Reading mutations in a minibinder against an ArsR-type protein

The target is an HTH arsR-type domain-containing protein: MSKQELPLVDAGQACCAPLVCAPLTEAEAGELAPLFKAIGDPVRLRLLSLIACHEGGEACVCDLTDAFELTPPTISHHLKVLKQAGLIDSQRRGTWVYYWLNPGVLERLSAVLGPRALVSA

The starting binder has 78 residues: SDEPRAIIQIAFGSEEAFEAVKARDVEEARRRSEAEGIEFEGEEGERRQRELEEEVDATLLAYYPRRIRRAIRAALAQ

Predicted starting complex, target first:
Amino acid sequence: MSKQELPLVDAGQACCAPLVCAPLTEAEAGELAPLFKAIGDPVRLRLLSLIACHEGGEACVCDLTDAFELTPPTISHHLKVLKQAGLIDSQRRGTWVYYWLNPGVLERLSAVLGPRALVSA
Amino acid sequence: SDEPRAIIQIAFGSEEAFEAVKARDVEEARRRSEAEGIEFEGEEGERRQRELEEEVDATLLAYYPRRIRRAIRAALAQ
Repeated sequence: MSKQELPLVDAGQACCAPLVCAPLTEAEAGELAPLFKAIGDPVRLRLLSLIACHEGGEACVCDLTDAFELTPPTISHHLKVLKQAGLIDSQRRGTWVYYWLNPGVLERLSAVLGPRALVSA
Repeated sequence: SDEPRAIIQIAFGSEEAFEAVKARDVEEARRRSEAEGIEFEGEEGERRQRELEEEVDATLLAYYPRRIRRAIRAALAQ
């Protein structure tokens, strides 16, 4: 029995738009996903912003605790999550610990959201 | 004089009290970090644990002098 109907599923031209840039590879997505998981929290996003905005590119833990009404273990936990993800690093200098963004981290985050082909041109 | 010892005496009353609060805060921060997938097992885990202890120590020393100042301001506003 042959069908007389036109194929309604031949909308391939509408569903098959070509790529306009290179999508992330599996490896690239695997490297970037932990960064986005770490910043997917309002406190951690604010912590990153505070660190990035301090003169000299470094923030003392004193400045970070002043910005929040959070307990010490909560603040320490969030900083640990950011450090484990590779977004920040730290060093104890005497009594205090200082934090800074790892170099290039903002560029790595933006790589998912921007037109990468246009940046290289 | 050593500033950490002064903070500990004023805010916590003794080294023993400070260490007890620190131990509880480290345990809480660790449990929360483990819930987000951070592991504290093995050689790398021991390093992460030492870093956490160092960060909690500094956070406690920064946090409690601020709390004392806030409490004084609140009392003076009465």

The binder's second helix lies against target Pro73 and His77, and the following loop meets Lys80, Val81 and Gln84. Its third helix runs past target Lys83, Pro72 and Trp96. All structures and binding effects here are computed, and none is measured. Each variant is made from the reference, the best design so far, and compared with it.

What's the verdict on Asp25→His with Ala62→Ile? Prediction: unfavourable, with much weaker binding. In the reference, Asp25 rests on target Pro73, and Ala62 on target Cys62 and Trp96. Both replacements are bulkier, but the variant cannot be placed reliably, so the cause stays open.

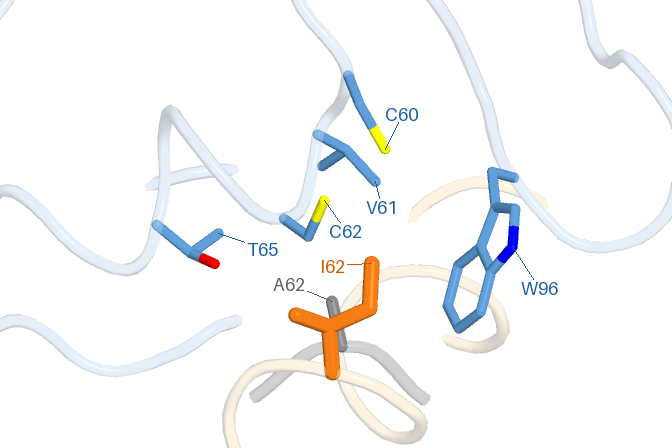
Ala62→Ile near target Cys62 and Trp96, with the old side chain gray, the new one orange and target residues blue. Only one of the repeated predictions is pictured each time, with dashes for its possible hydrogen bonds; the text follows the consensus of the predictions, so the two can differ.

Is Ser33→Asn with Ala62→Pro an upgrade for binding? Prediction: no, it's a downgrade. Ser33 hydrogen-bonds to target His77, and proline tends to disrupt helices. Either mutation could hurt, and the new contacts are uncertain.

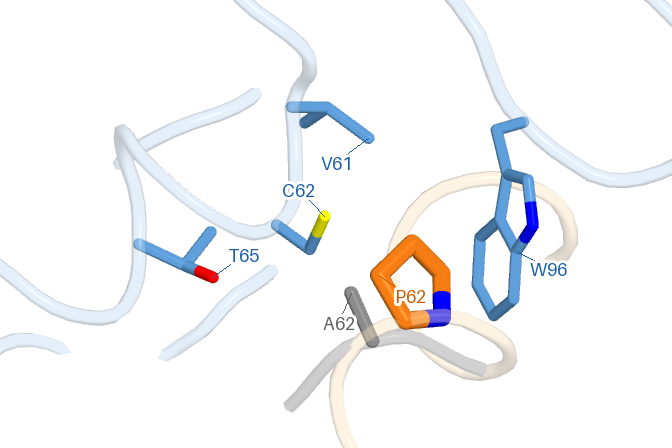
Ala62→Pro near target Val61, Cys62 and Trp96.

Would you expect Ser33→Lys with Glu54→Asp to loosen the binder's hold? Prediction: yes, greatly. Glu54 only grazes target Arg92 and Val97, so suspicion falls on the long, positive lysine introduced near target Lys80. No dependable structure confirms this.

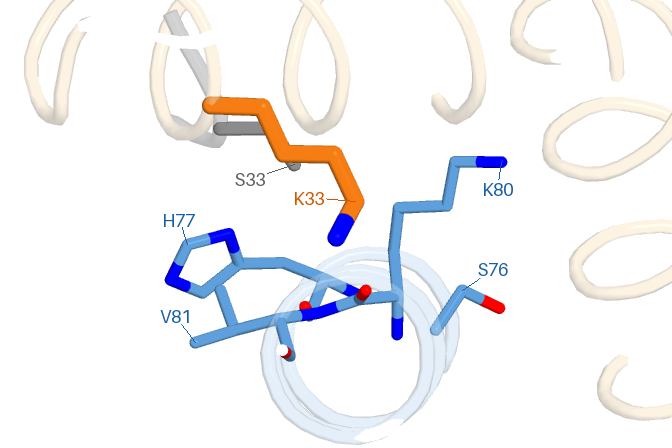
Ser33→Lys laid onto the reference pose, near target His77 and Lys80.

How does Asp25→Trp with Glu51→Tyr fare? Prediction: unfavourably, with far weaker binding. Glu51 forms salt bridges with target Lys80 and Lys83, which tyrosine cannot do, and tryptophan adds bulk beside target Pro73. How this variant would sit is unclear.

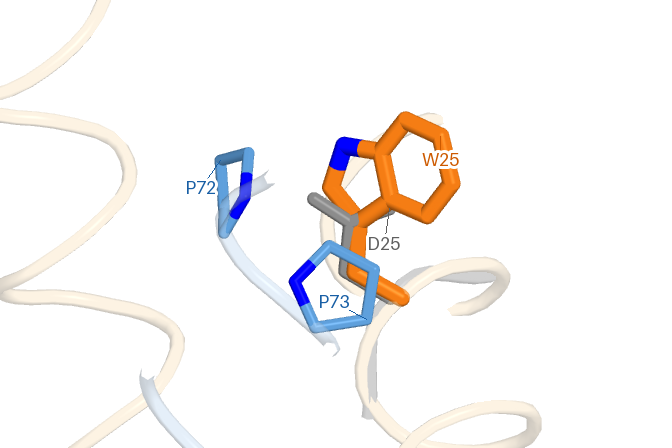
Asp25→Trp near target Pro72 and Pro73.

Is Arg32→Leu an upgrade over the reference? Prediction: yes, a large one, and it becomes the new reference. Arginine, in the second helix, hydrogen-bonds to target Thr74 and lies against Thr74 and His77. Leucine keeps only the His77 contact. A compact nonpolar group may suit that ring, though the contacts alone don't explain so large a gain.

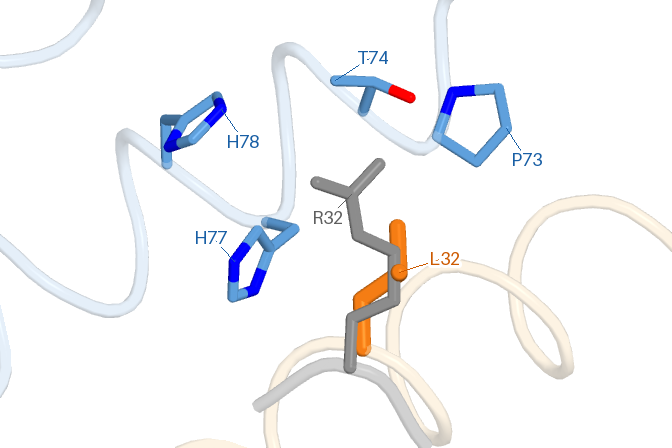
Arg32→Leu near target Thr74 and His77.

Would Ala29→Met with Leu32→Arg loosen the hold? Prediction: yes, sharply, leaving no trustworthy binding arrangement. Restoring arginine undoes the previous mutation, which may be explanation enough. The effect of enlarging Ala29, which touches target Pro73, cannot be separated out.

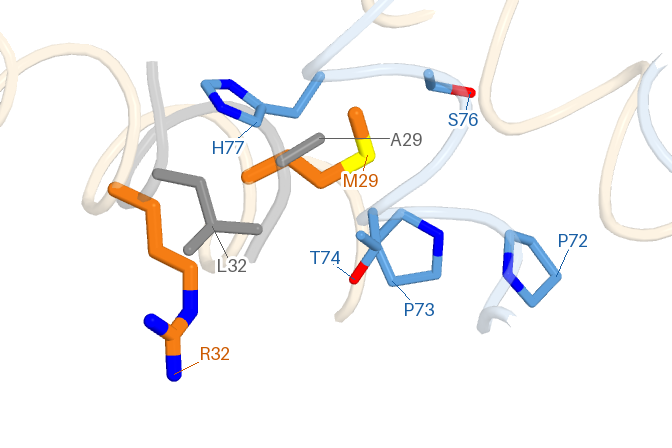
Ala29→Met and Leu32→Arg laid onto the reference pose, near target Pro73 and His77.

What's the verdict on Asp57→Glu with Tyr63→Pro? Prediction: strongly unfavourable. Asp57 pairs with target Arg92, and Tyr63 leans on target Pro72. Glutamate keeps the charge, while proline removes an aromatic ring and may distort the third helix. Proline is the likelier cause, though the new contacts are unresolved.

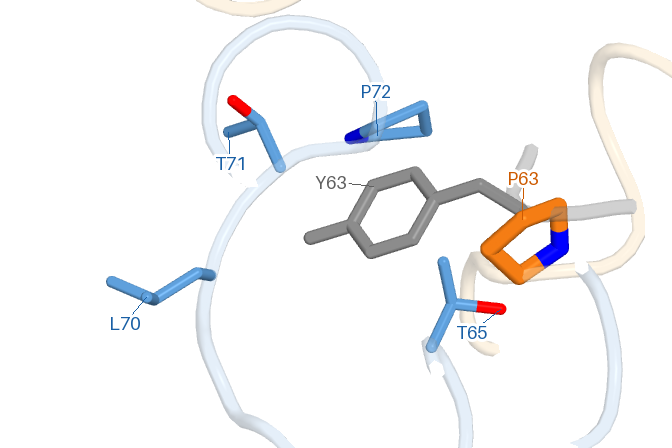
Tyr63→Pro near target Leu70 and Pro72.

Does Leu32→Tyr with Ser33→Asn improve on the reference? Prediction: no, it's a steep downgrade. Tyrosine still touches target His77, but Asn33 loses serine's hydrogen bonds to it and only brushes Lys80. Binder Glu36 also loses its salt bridge to target Arg44. Both variants carrying Asn33 fare worse, suggesting that polarity alone cannot replace serine.

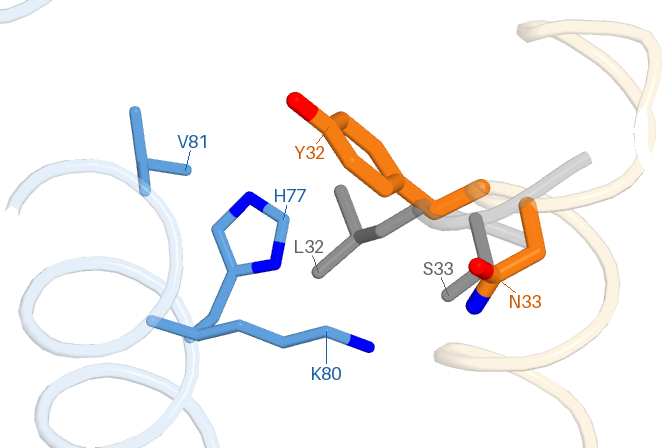
Leu32→Tyr and Ser33→Asn near target His77 and Lys80, with the old binder laid onto the new pose.

Would you expect Glu55→Gln with Thr59→Val to loosen the hold? Prediction: no, it tightens, and both third-helix mutations join the reference. Glu55 hardly reaches the target in the outgoing reference, whereas Gln55 meets target Leu79 and hydrogen-bonds to Tyr99 and the Lys80 backbone. Val59 gives up threonine's hydrogen bond to target Ser76 and nestles against Pro72, Ile75 and Ser76. A nonpolar group of similar size plausibly suits this patch, but either mutation could supply the gain.

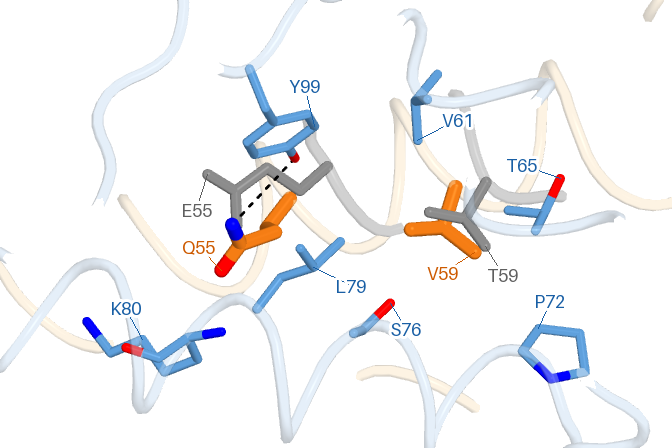
Thr59→Val and Glu55→Gln near target Pro72, Ser76, Lys80 and Tyr99.

How does Arg48→Asn with Gln55→Asp fare? Prediction: favourably, as binding improves, and both are carried forward. Arg48 has a backbone hydrogen bond with target Lys80 and touches Gln84, while Asn48 both hydrogen-bonds to Lys80 and lies against it. Asp55 keeps the bond to target Tyr99 and trades the Leu79 and Lys80 contacts for a salt bridge with Lys83. Each mutation makes the binder more negative near two target lysines, which may explain the gain.

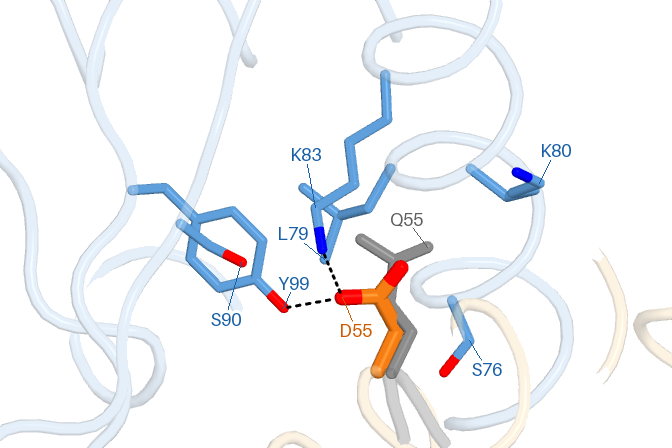
Gln55→Asp near target Lys80, Lys83 and Tyr99.

Is Asp55→Val with Ala62→Val an upgrade? Prediction: no, it's a sideways move, so the reference stays. Val55 exchanges polar bonds with target Lys83 and Tyr99 for contact with Ser76 and Leu79. Val62 adds target Thr65 to alanine's partners, Val61, Cys62 and Trp96. The added packing may offset the lost bonds.

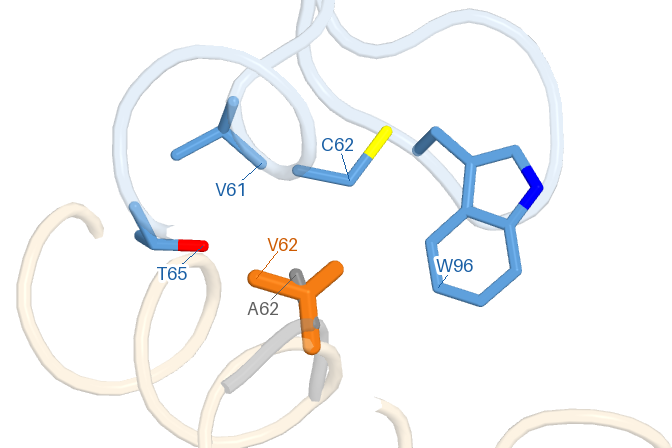
Ala62→Val near target Val61, Cys62, Thr65 and Trp96.

Would Glu28→Ala with Val59→Leu weaken the grip? Prediction: yes, it loosens. Position 28 touches target Pro73 either way. Val59 now sits on target Thr65 and Pro72, whereas leucine leaves Thr65 and spreads across Val61, Pro72, Ile75 and Ser76. Binder Glu3 and Ile7 lose target Thr95 and Trp96, so the larger side chain may shift the binder.

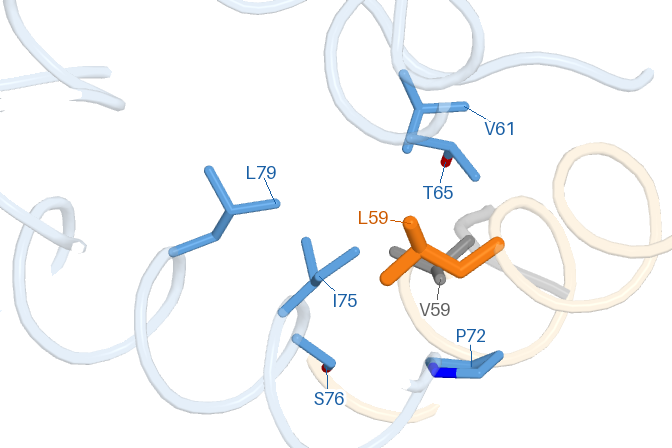
Val59→Leu near target Val61, Thr65, Pro72 and Ile75.

What's the verdict on Ser33→Arg with Ile38→Ala? Prediction: unfavourable, with much weaker binding. Arg33 hydrogen-bonds to target Ser76 instead of His77 and brings positive charge close to Lys80. In the loop, Ala38 loses isoleucine's contacts with target Lys80, Val81 and Gln84. Repulsion and lost packing could both contribute.

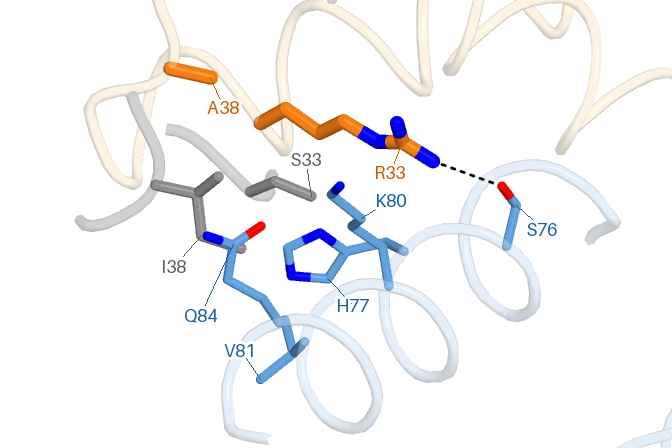
Ser33→Arg and Ile38→Ala near target His77, Lys80, Val81 and Gln84.

Is Ser33→Phe a step up for binding? Prediction: no, it's a large step down. The backbone hydrogen bond with target His77 survives, but the side-chain one goes. The ring covers target Lys80, Val81 and Gln84, and binder Ile38 loses touch with Lys80. This lone mutation suggests that serine's small size, its hydroxyl or both matter.

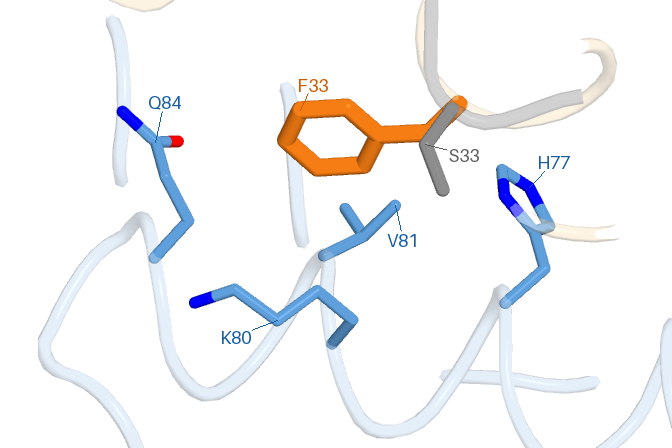
Ser33→Phe near target His77, Lys80, Val81 and Gln84.

Would you expect Leu32→Lys with Asp55→Glu to loosen the hold? Prediction: no, it is about unchanged, and the reference stays. Lys32 keeps the contact with target His77 and adds Thr74. Glu55 preserves aspartate's bonds to target Lys83 and Tyr99. Since lysine seems tolerated, charge alone probably doesn't explain arginine's poorer showing at position 32.

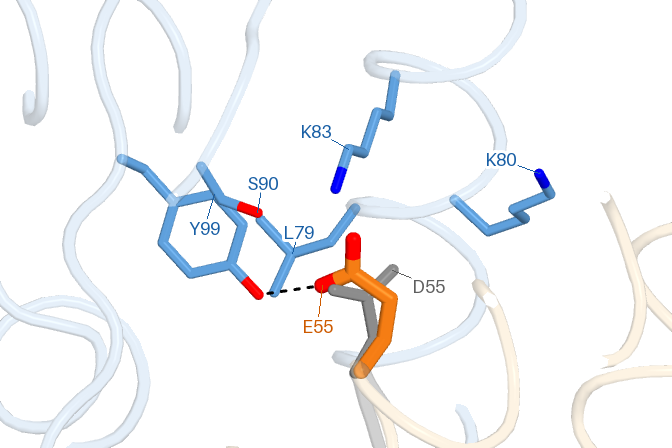
Asp55→Glu near target Lys83 and Tyr99.

How does Asp55→Glu with Val59→Ile fare? Prediction: unfavourably, with far weaker binding. Here Glu55 touches target Tyr99 without bonding to it or to Lys83. Ile59 adds target Val61, Ile75 and Ser76 to valine's contacts, but binder Glu3 and Glu36 lose hydrogen bonds to target Thr95 and His77. Glu55 is tolerated in the previous variant, so crowding at position 59 is the likelier cause.

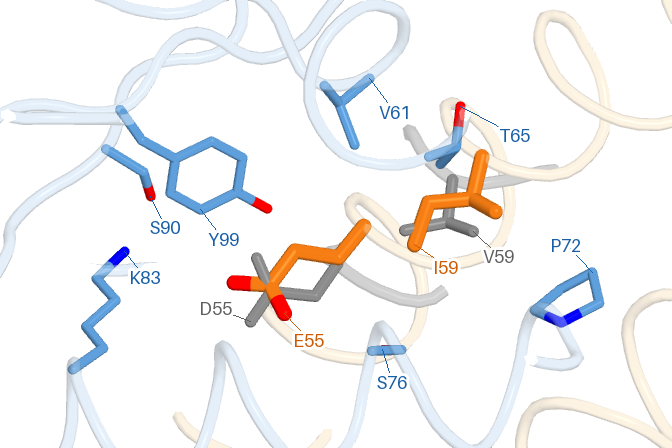
Val59→Ile and Asp55→Glu near target Thr65, Pro72, Lys83 and Tyr99.

Is Asp25→Ala with Ile38→Glu an upgrade? Prediction: no, it's a downgrade. Ala25 keeps the contact with target Pro73. Glu38 gains a salt bridge to target Lys80 and still touches Gln84, but loses Val81. An ion pair may not repay the lost nonpolar contact, although Ala25 could share the blame.

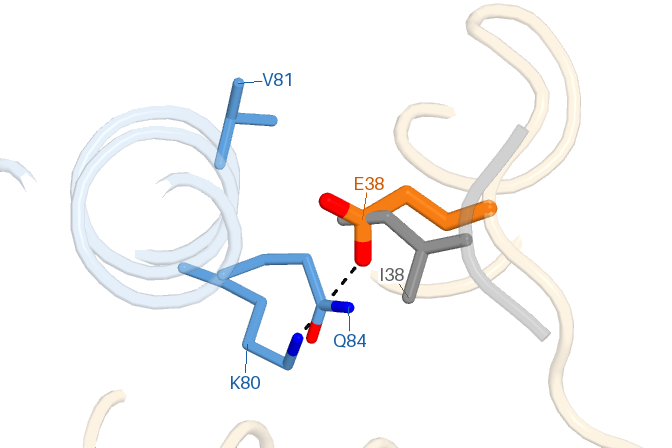
Ile38→Glu near target Lys80, Val81 and Gln84.

The best design overall carries Arg32→Leu, Arg48→Asn, Glu55→Asp and Thr59→Val, and is predicted to bind far better than the start: SDEPRAIIQIAFGSEEAFEAVKARDVEEARRLSEAEGIEFEGEEGERNQRELEEDVDAVLLAYYPRRIRRAIRAALAQ

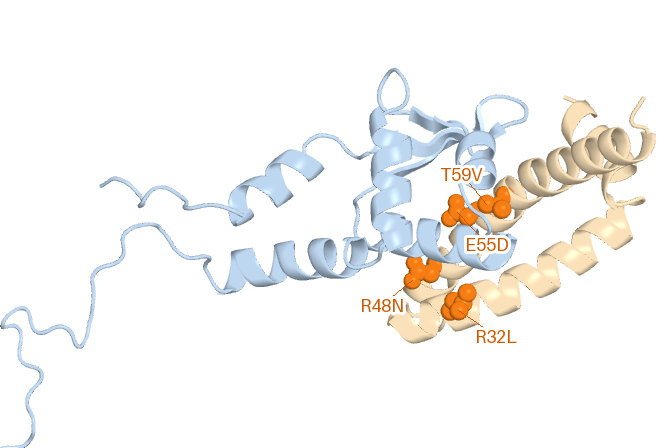
The final complex, with the target pale blue, the binder pale orange and side chains that differ from the start as orange spheres.

Around target His77, the predictions favour a small hydrogen-bonding serine at binder position 33 and leucine over arginine at 32. These are the only preferences isolated by single mutations. Lysine also appears acceptable at 32, while every variant replacing Ser33 does worse. In the loop, nonpolar Ile38 seems the best of those tried against target Lys80, Val81 and Gln84.

Along the third helix, the predictions favour neutral polar or acidic side chains facing target Lys80 and Lys83, as with Asn48, Glu51 and Asp55, although position 55 appears adaptable. Beside target Pro72 they favour a compact valine at 59. They argue against leucine or isoleucine there, proline within this helix, and extra bulk that gains local contacts at the expense of those elsewhere.